Designing a minibinder for Immunity protein 50

The target is the bacterial Immunity protein 50: MEGRNMKWFEKAIGKEKIIYMFNGNIDVNEIYLHKILFYDYTLTIFFHILNIPQEFPKKWNDNDFNAISMQLSFSDVNYFNVHGKNLFNKIGKLNISVDNNIVKMNFAGDDVNIICESDFYFIDNITPNFINIEESIN

The starting binder is: MTERELERQFLRSILDQLDDKQAAIQAALREARNDPGGSPEEIAHLQLAARSRRARYERTERELQ

Modelled complex:
């Protein structure tokens, strides 16, 4: 790729949420993985982003928040692999790309690696949150 | 609660998830159709996702019965 970077959310169902809330300016280069669920050929991940983007919905200022919590789903999963220990509240990079109509997801943490291939992915939910950073990381 | 009752509760939760995803797909379809620069490829992709979810819903409904 000659210098054009594909946005991680570009092919997601529900990408409009990212465009409307953040003007497309939120990345997943450092996420705090909170929970994963896999059932019915669907992987759902729940994570926090602590690097609050400059643009966000003004109504979020009605209450204090220190994190943005997201839920993403990867549906019609045909490959799913988890390696590592102690998956709870791990820090890592989320990589999502689409190649030949296959959604390829990788979560890469220090001692955790999750790989998922699916037909579709969704931006399910985005909410402001107030979390205890010390408990979430340790 | 019996094992059968737990299984039915789980199947109902799958139907709920499929309904939520269908609603998300329909919202995305509305956005894509109302966009003057809308892509026929995006609309076709969303229609495929919707059809896939309906097929799964019907299968799960049959299993629940």
């Amino acid at each position: 790729m000659e210098g054009r970077n594909m946005k991680w959310f570009e092919k997601a169902i529900g990408k409009e949420k990212i465009i409307y809330m953040f003007n497309g300016n939120i990345d997943v280069n450092e996420i705090y993985l909170h929970k994963i669920l896999f059932y019915d050929y669907t992987l759902t991940i729940f994570f926090h982003i602590l690097n609050i983007p400059q643009e966000f919905p003004k109504k979020w200022n009605d209450n204090d928040f220190n994190a943005i919590s997201m839920q993403l789903s990867f549906s019609d999963v045909n490959y799913f692999n988890v390696h590592g220990k102690n998956l709870f509240n791990k820090i890592g990079k989320l990589n999502i790309s689409v190649d030949n109509n296959i959604v390829k997801m990788n979560f890469a943490g220090d001692d955790v690696n999750i790989i998922c291939e699916s037909d579709f992915y969704f931006i399910d939910n985005i909410t402001p949150n107030f979390i205890n950073i010390e408990e979430s990381i340790n | 609660m019996t094992e059968r009752e737990l299984e039915r509760q789980f199947l109902r939760s799958i139907l709920d998830q499929l309904d939520d995803k269908q609603a998300a797909i329909q919202a995305a379809l509305r956005e894509a159709r109302n966009d003057p620069g809308g892509s026929p490829e995006e609309i076709a992709h969303l229609q495929l996702a919707a059809r896939s979810r309906r097929a799964r819903y019907e299968r799960t409904e049959r299993e629940l019965q």

All structures and binding effects here are predicted by computation, not measured in a laboratory.

Is there any binding benefit from H45->F in the binder's second helix? No benefit and no harm are predicted. Histidine and phenylalanine both rest against the target's F120, so either flat ring seems to serve. The starting binder remains the working design.

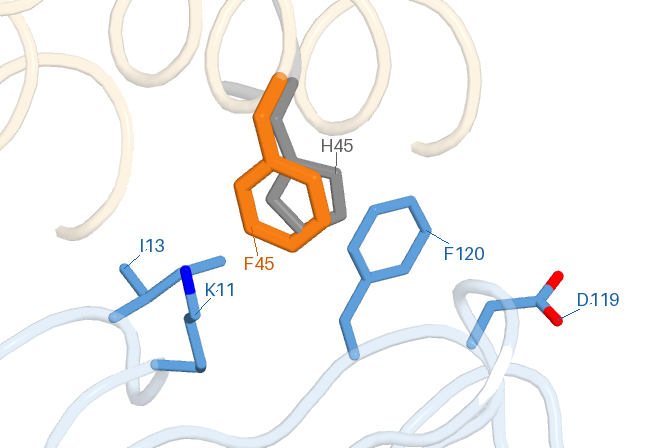
H45->F, with the old side chain in gray, the new one in orange and target residues, including D119 and F120, in blue. Here and below, any dashes link polar atoms that lie close in one sampled model; the discussion ignores those that don't recur across predictions.

Does K21->I, in the first helix, strengthen, weaken or preserve binding? It weakens it greatly, by this estimate, and the variant has no reliable placement on the target. Lysine hydrogen-bonds to the target's S73, lies against F122 and forms a salt bridge with D124. Isolecine's short, uncharged side chain can make neither polar link, which probably explains the loss. K21 stays.

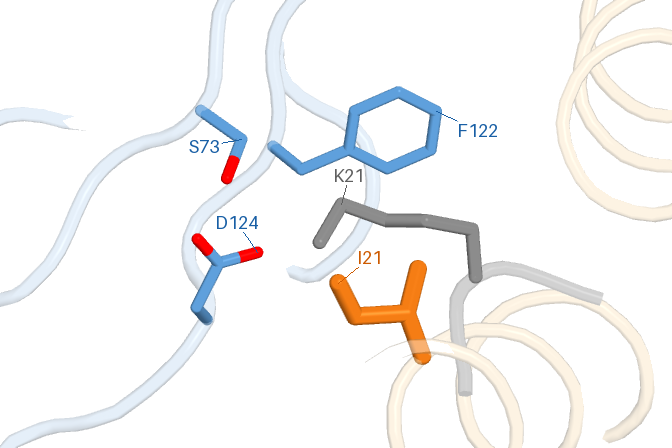
K21->I beside the target's S73, F122 and D124.

Is it true that F10->R would impair recognition of the target? No, predicted recognition stays steady. Phenylalanine in the first helix leans on the target's Y39, while arginine finds no lasting partner. That ring contact appears dispensable, but the change brings no gain and is dropped.

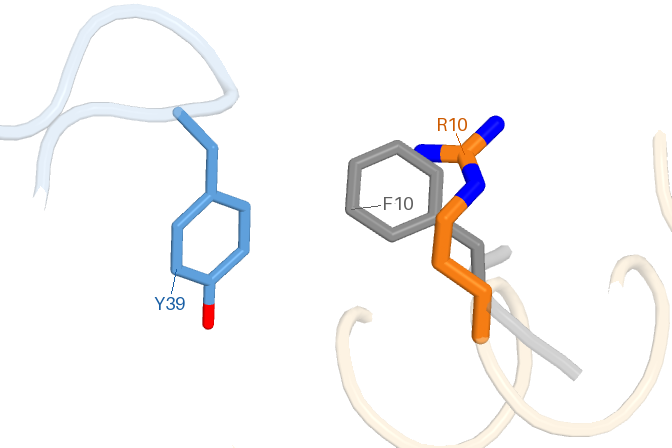
F10->R near the target's Y39.

Does A27->V weaken or strengthen the binder's grip? It is predicted to strengthen it. Alanine here in the first helix has no consistent target contact, and valine only grazes the target's E16. Elsewhere, the binder's R56 gains a hydrogen bond to the target's T42, R59 a salt bridge to D40, and E63 a hydrogen bond to Y39, while the binder's A24 leaves F122. The benefit may therefore come from a small shift in how the helices sit. This variant becomes the working design.

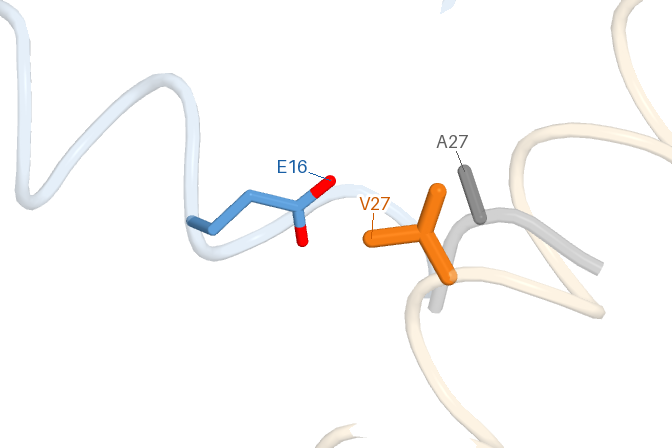
A27->V near the target's E16.

Would binding gain anything from A49->P? No, it is a large predicted liability. Both residues touch the target's F120, but proline lacks the backbone hydrogen that a helix needs and likely distorts the second helix. The binder's A24 regains the target's F122, and R53 loses a hydrogen bond to the target's S75. The change is discarded.

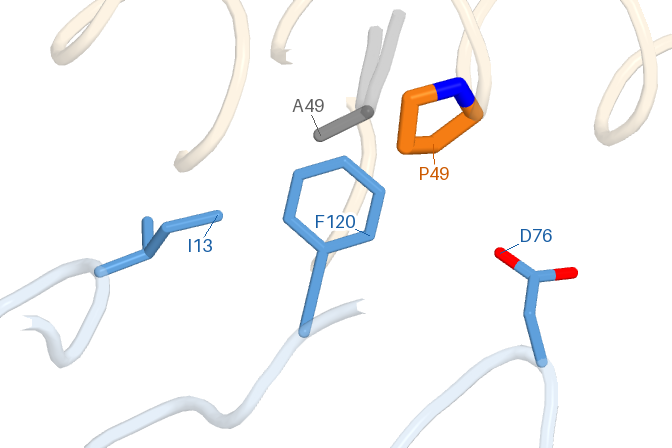
A49->P among the target's I13, D76 and F120.

What is the best estimate for A49->Q: stronger, weaker or preserved binding? Much weaker, with no dependable bound arrangement in the model. Alanine sets a single methyl group against the target's F120, and the longer, polar glutamine probably cannot fit there. Together, the two variants suggest a need for something small and helix-friendly, so A49 stays.

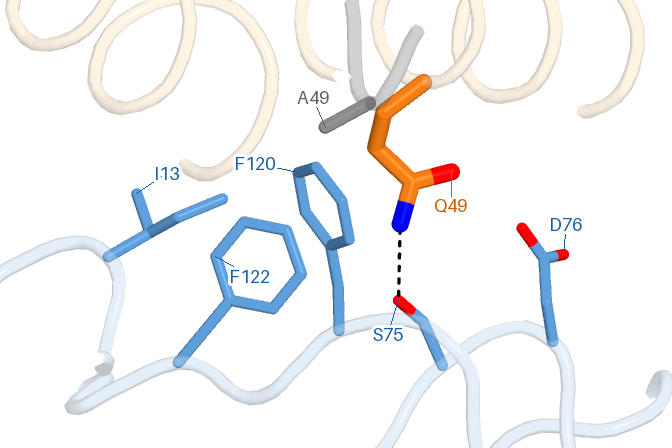
A49->Q with the target's I13, F120 and F122 nearby.

Suppose someone claims that I25->A impairs recognition. Is that true? Yes, the predicted impairment is severe, and the binder no longer docks convincingly. Isoleucine reaches from the first helix to the target's I13 and F122. Alanine is presumably too short to cover this hydrophobic patch, and it is not adopted.

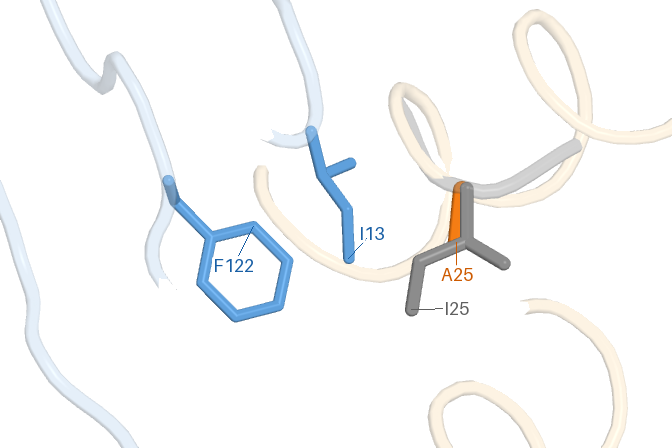
I25->A, overlaid on the working design's pose, with the target's I13 and F122.

Does I25->Q loosen or tighten the grip? It loosens it sharply in the prediction, leaving the binder's position uncertain. Glutamine has the length that alanine lacks, but it offers a polar amide to the target's I13 and F122. Size alone seems insufficient, and I25 is retained.

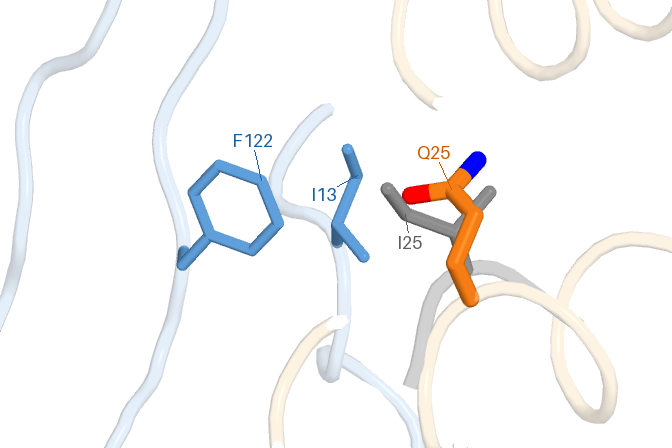
I25->Q, superimposed on the working design's pose, beside the target's I13 and F122.

Is there any advantage in R56->K? Yes, a predicted benefit. Arginine in the second helix forms salt bridges with the target's D40 and D76, and hydrogen bonds with T42 and the D40 backbone. Lysine keeps only the D76 bridge and the backbone bond. Its positive charge still suits this acidic patch, though the contacts do not explain why it does better. K56 joins V27 in the working design.

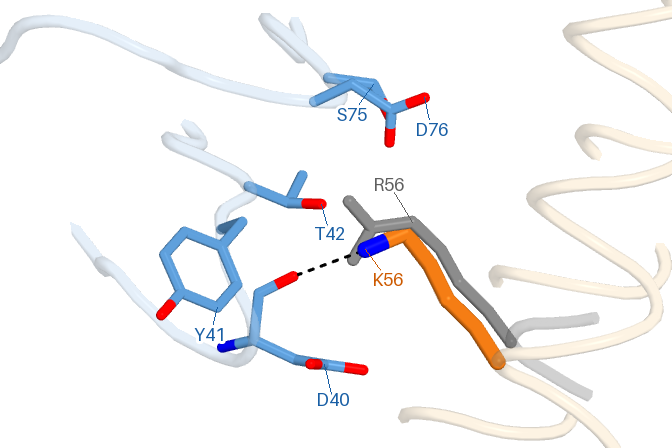
R56->K among the target's D40, T42 and D76.

Is Q26->E likely to strengthen, weaken or preserve binding? It strengthens it, by this estimate. Neither residue at this first-helix position holds a contact with the target, and the binder's R53 loses its links to the target's S75 and D76. The contacts leave the gain unexplained. E26 is carried forward into the working design.

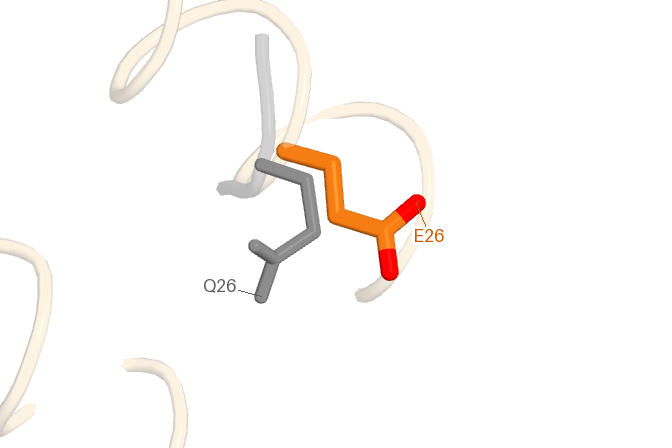
Q26->E, with no target residue close enough to be drawn.

True or false: would S52->H impair recognition? False, recognition is expected to hold steady. Serine in the second helix hydrogen-bonds to the target's D76. Histidine keeps that bond and also presses against D76, so there seems to be room for a larger donor. With no clear gain, S52 stays.

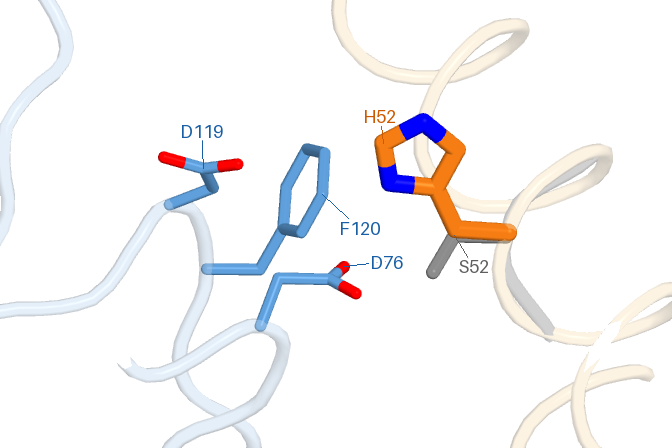
S52->H beside the target's D76, D119 and F120.

Does L48->H weaken or strengthen the hold on the target? Neither, the modelled grip is essentially unchanged. Leucine in the second helix only brushes the target's F120, while histidine lies more fully against it. The extra contact appears to add little, and the working design keeps leucine.

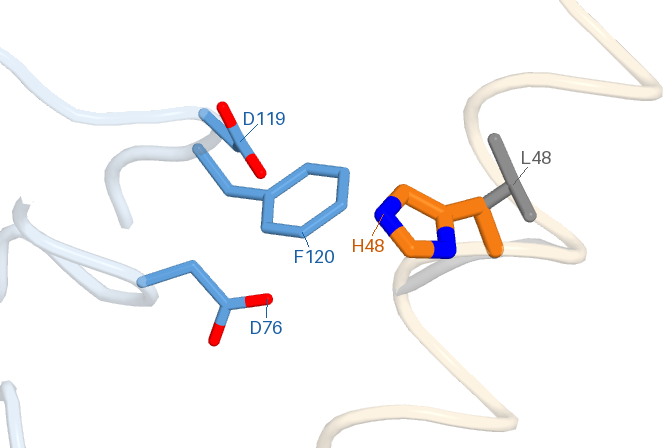
L48->H near the target's D76, D119 and F120.

Does any benefit come from E63->D? Neither benefit nor harm is predicted. Glutamate near the end of the second helix hydrogen-bonds to the target's Y39, which the shorter aspartate just skims. That bond seems to contribute little, and the change is set aside.

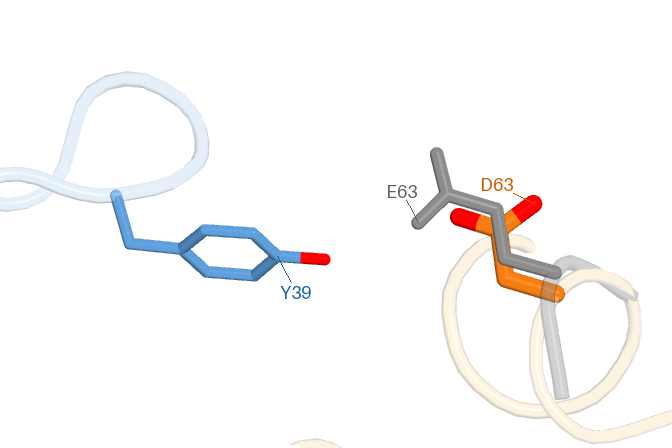
E63->D near the target's Y39.

Should we expect L48->A to strengthen, weaken or preserve binding? It preserves it, by this estimate. Alanine sits against the target's F120, which leucine touches only lightly. Since histidine is tolerated too, this position seems undemanding about size. The working design is unchanged.

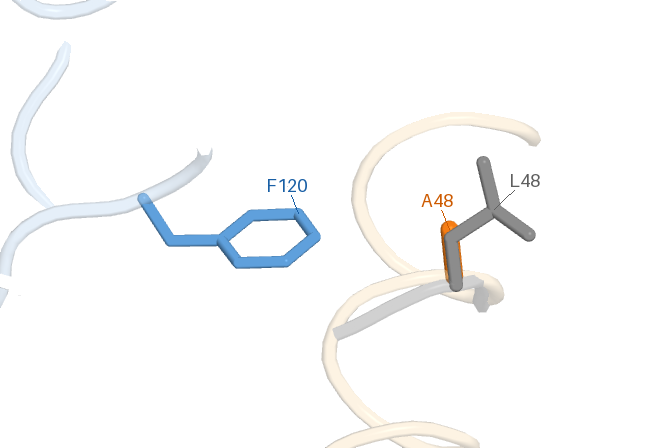
L48->A beside the target's F120.

Is it true that I25->T would impair recognition? True, and badly in the prediction, which finds no trustworthy pose. Threonine branches like isoleucine but is smaller and carries a hydroxyl. Like alanine and glutamine, it probably offers too little nonpolar surface to the target's I13 and F122. Isoleucine stays.

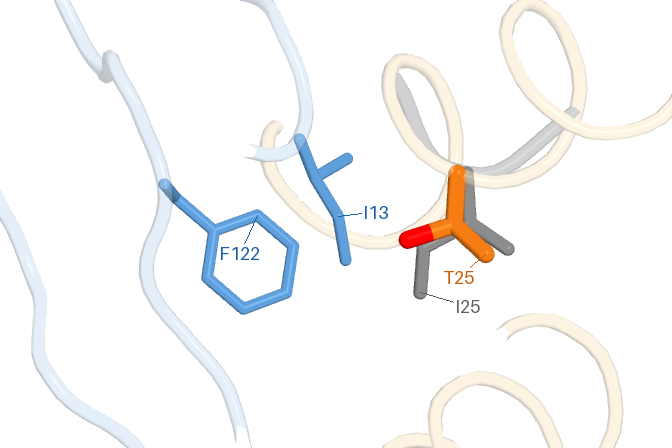
I25->T, laid over the working design's pose, with the target's I13 and F122.

Does S52->P weaken or strengthen the grip? It weakens it greatly in the model. Proline touches the target's D76 but loses serine's hydrogen bond to it. The binder's H45 also loses a bond to the target's D119 backbone, although K56 gains contacts with D40 and T42. Because histidine is accepted here, the likely cause is the missing donor, a bent helix or both. The change is not kept.

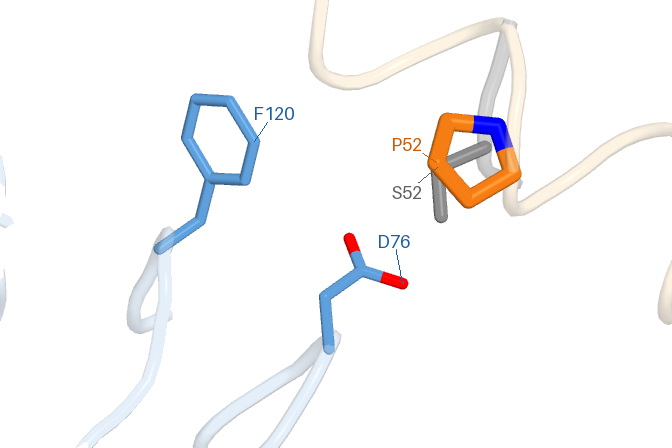
S52->P beside the target's D76 and F120.

The best design overall combines A27->V, R56->K and Q26->E. It is predicted to bind far better than the starting binder, with a confidently modelled interface. Its sequence is: MTERELERQFLRSILDQLDDKQAAIEVALREARNDPGGSPEEIAHLQLAARSRRAKYERTERELQ

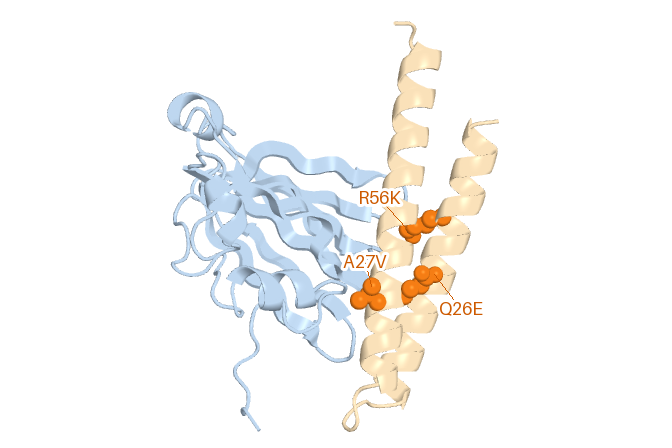
The final complex, with the target in pale blue, the binder in pale orange and the changed side chains as orange spheres.

What does this target want from a binder? The predictions favor a bulky hydrophobic side chain at binder position 25 against the target's I13 and F122, and a small alanine at 49 against F120. They favor lysine at 21, reaching the target's S73 and D124. Near the target's D76, they favor a hydrogen-bond donor at 52 and lysine over arginine at 56. Valine at 27 and glutamate at 26 also help, apparently indirectly, while binder positions 10, 45, 48 and 63 tolerate the changes tried.

The predictions argue against shrinking position 25 or making it polar, crowding 49, trading K21 for a hydrophobic residue, and putting proline at 49 or 52 in the second helix.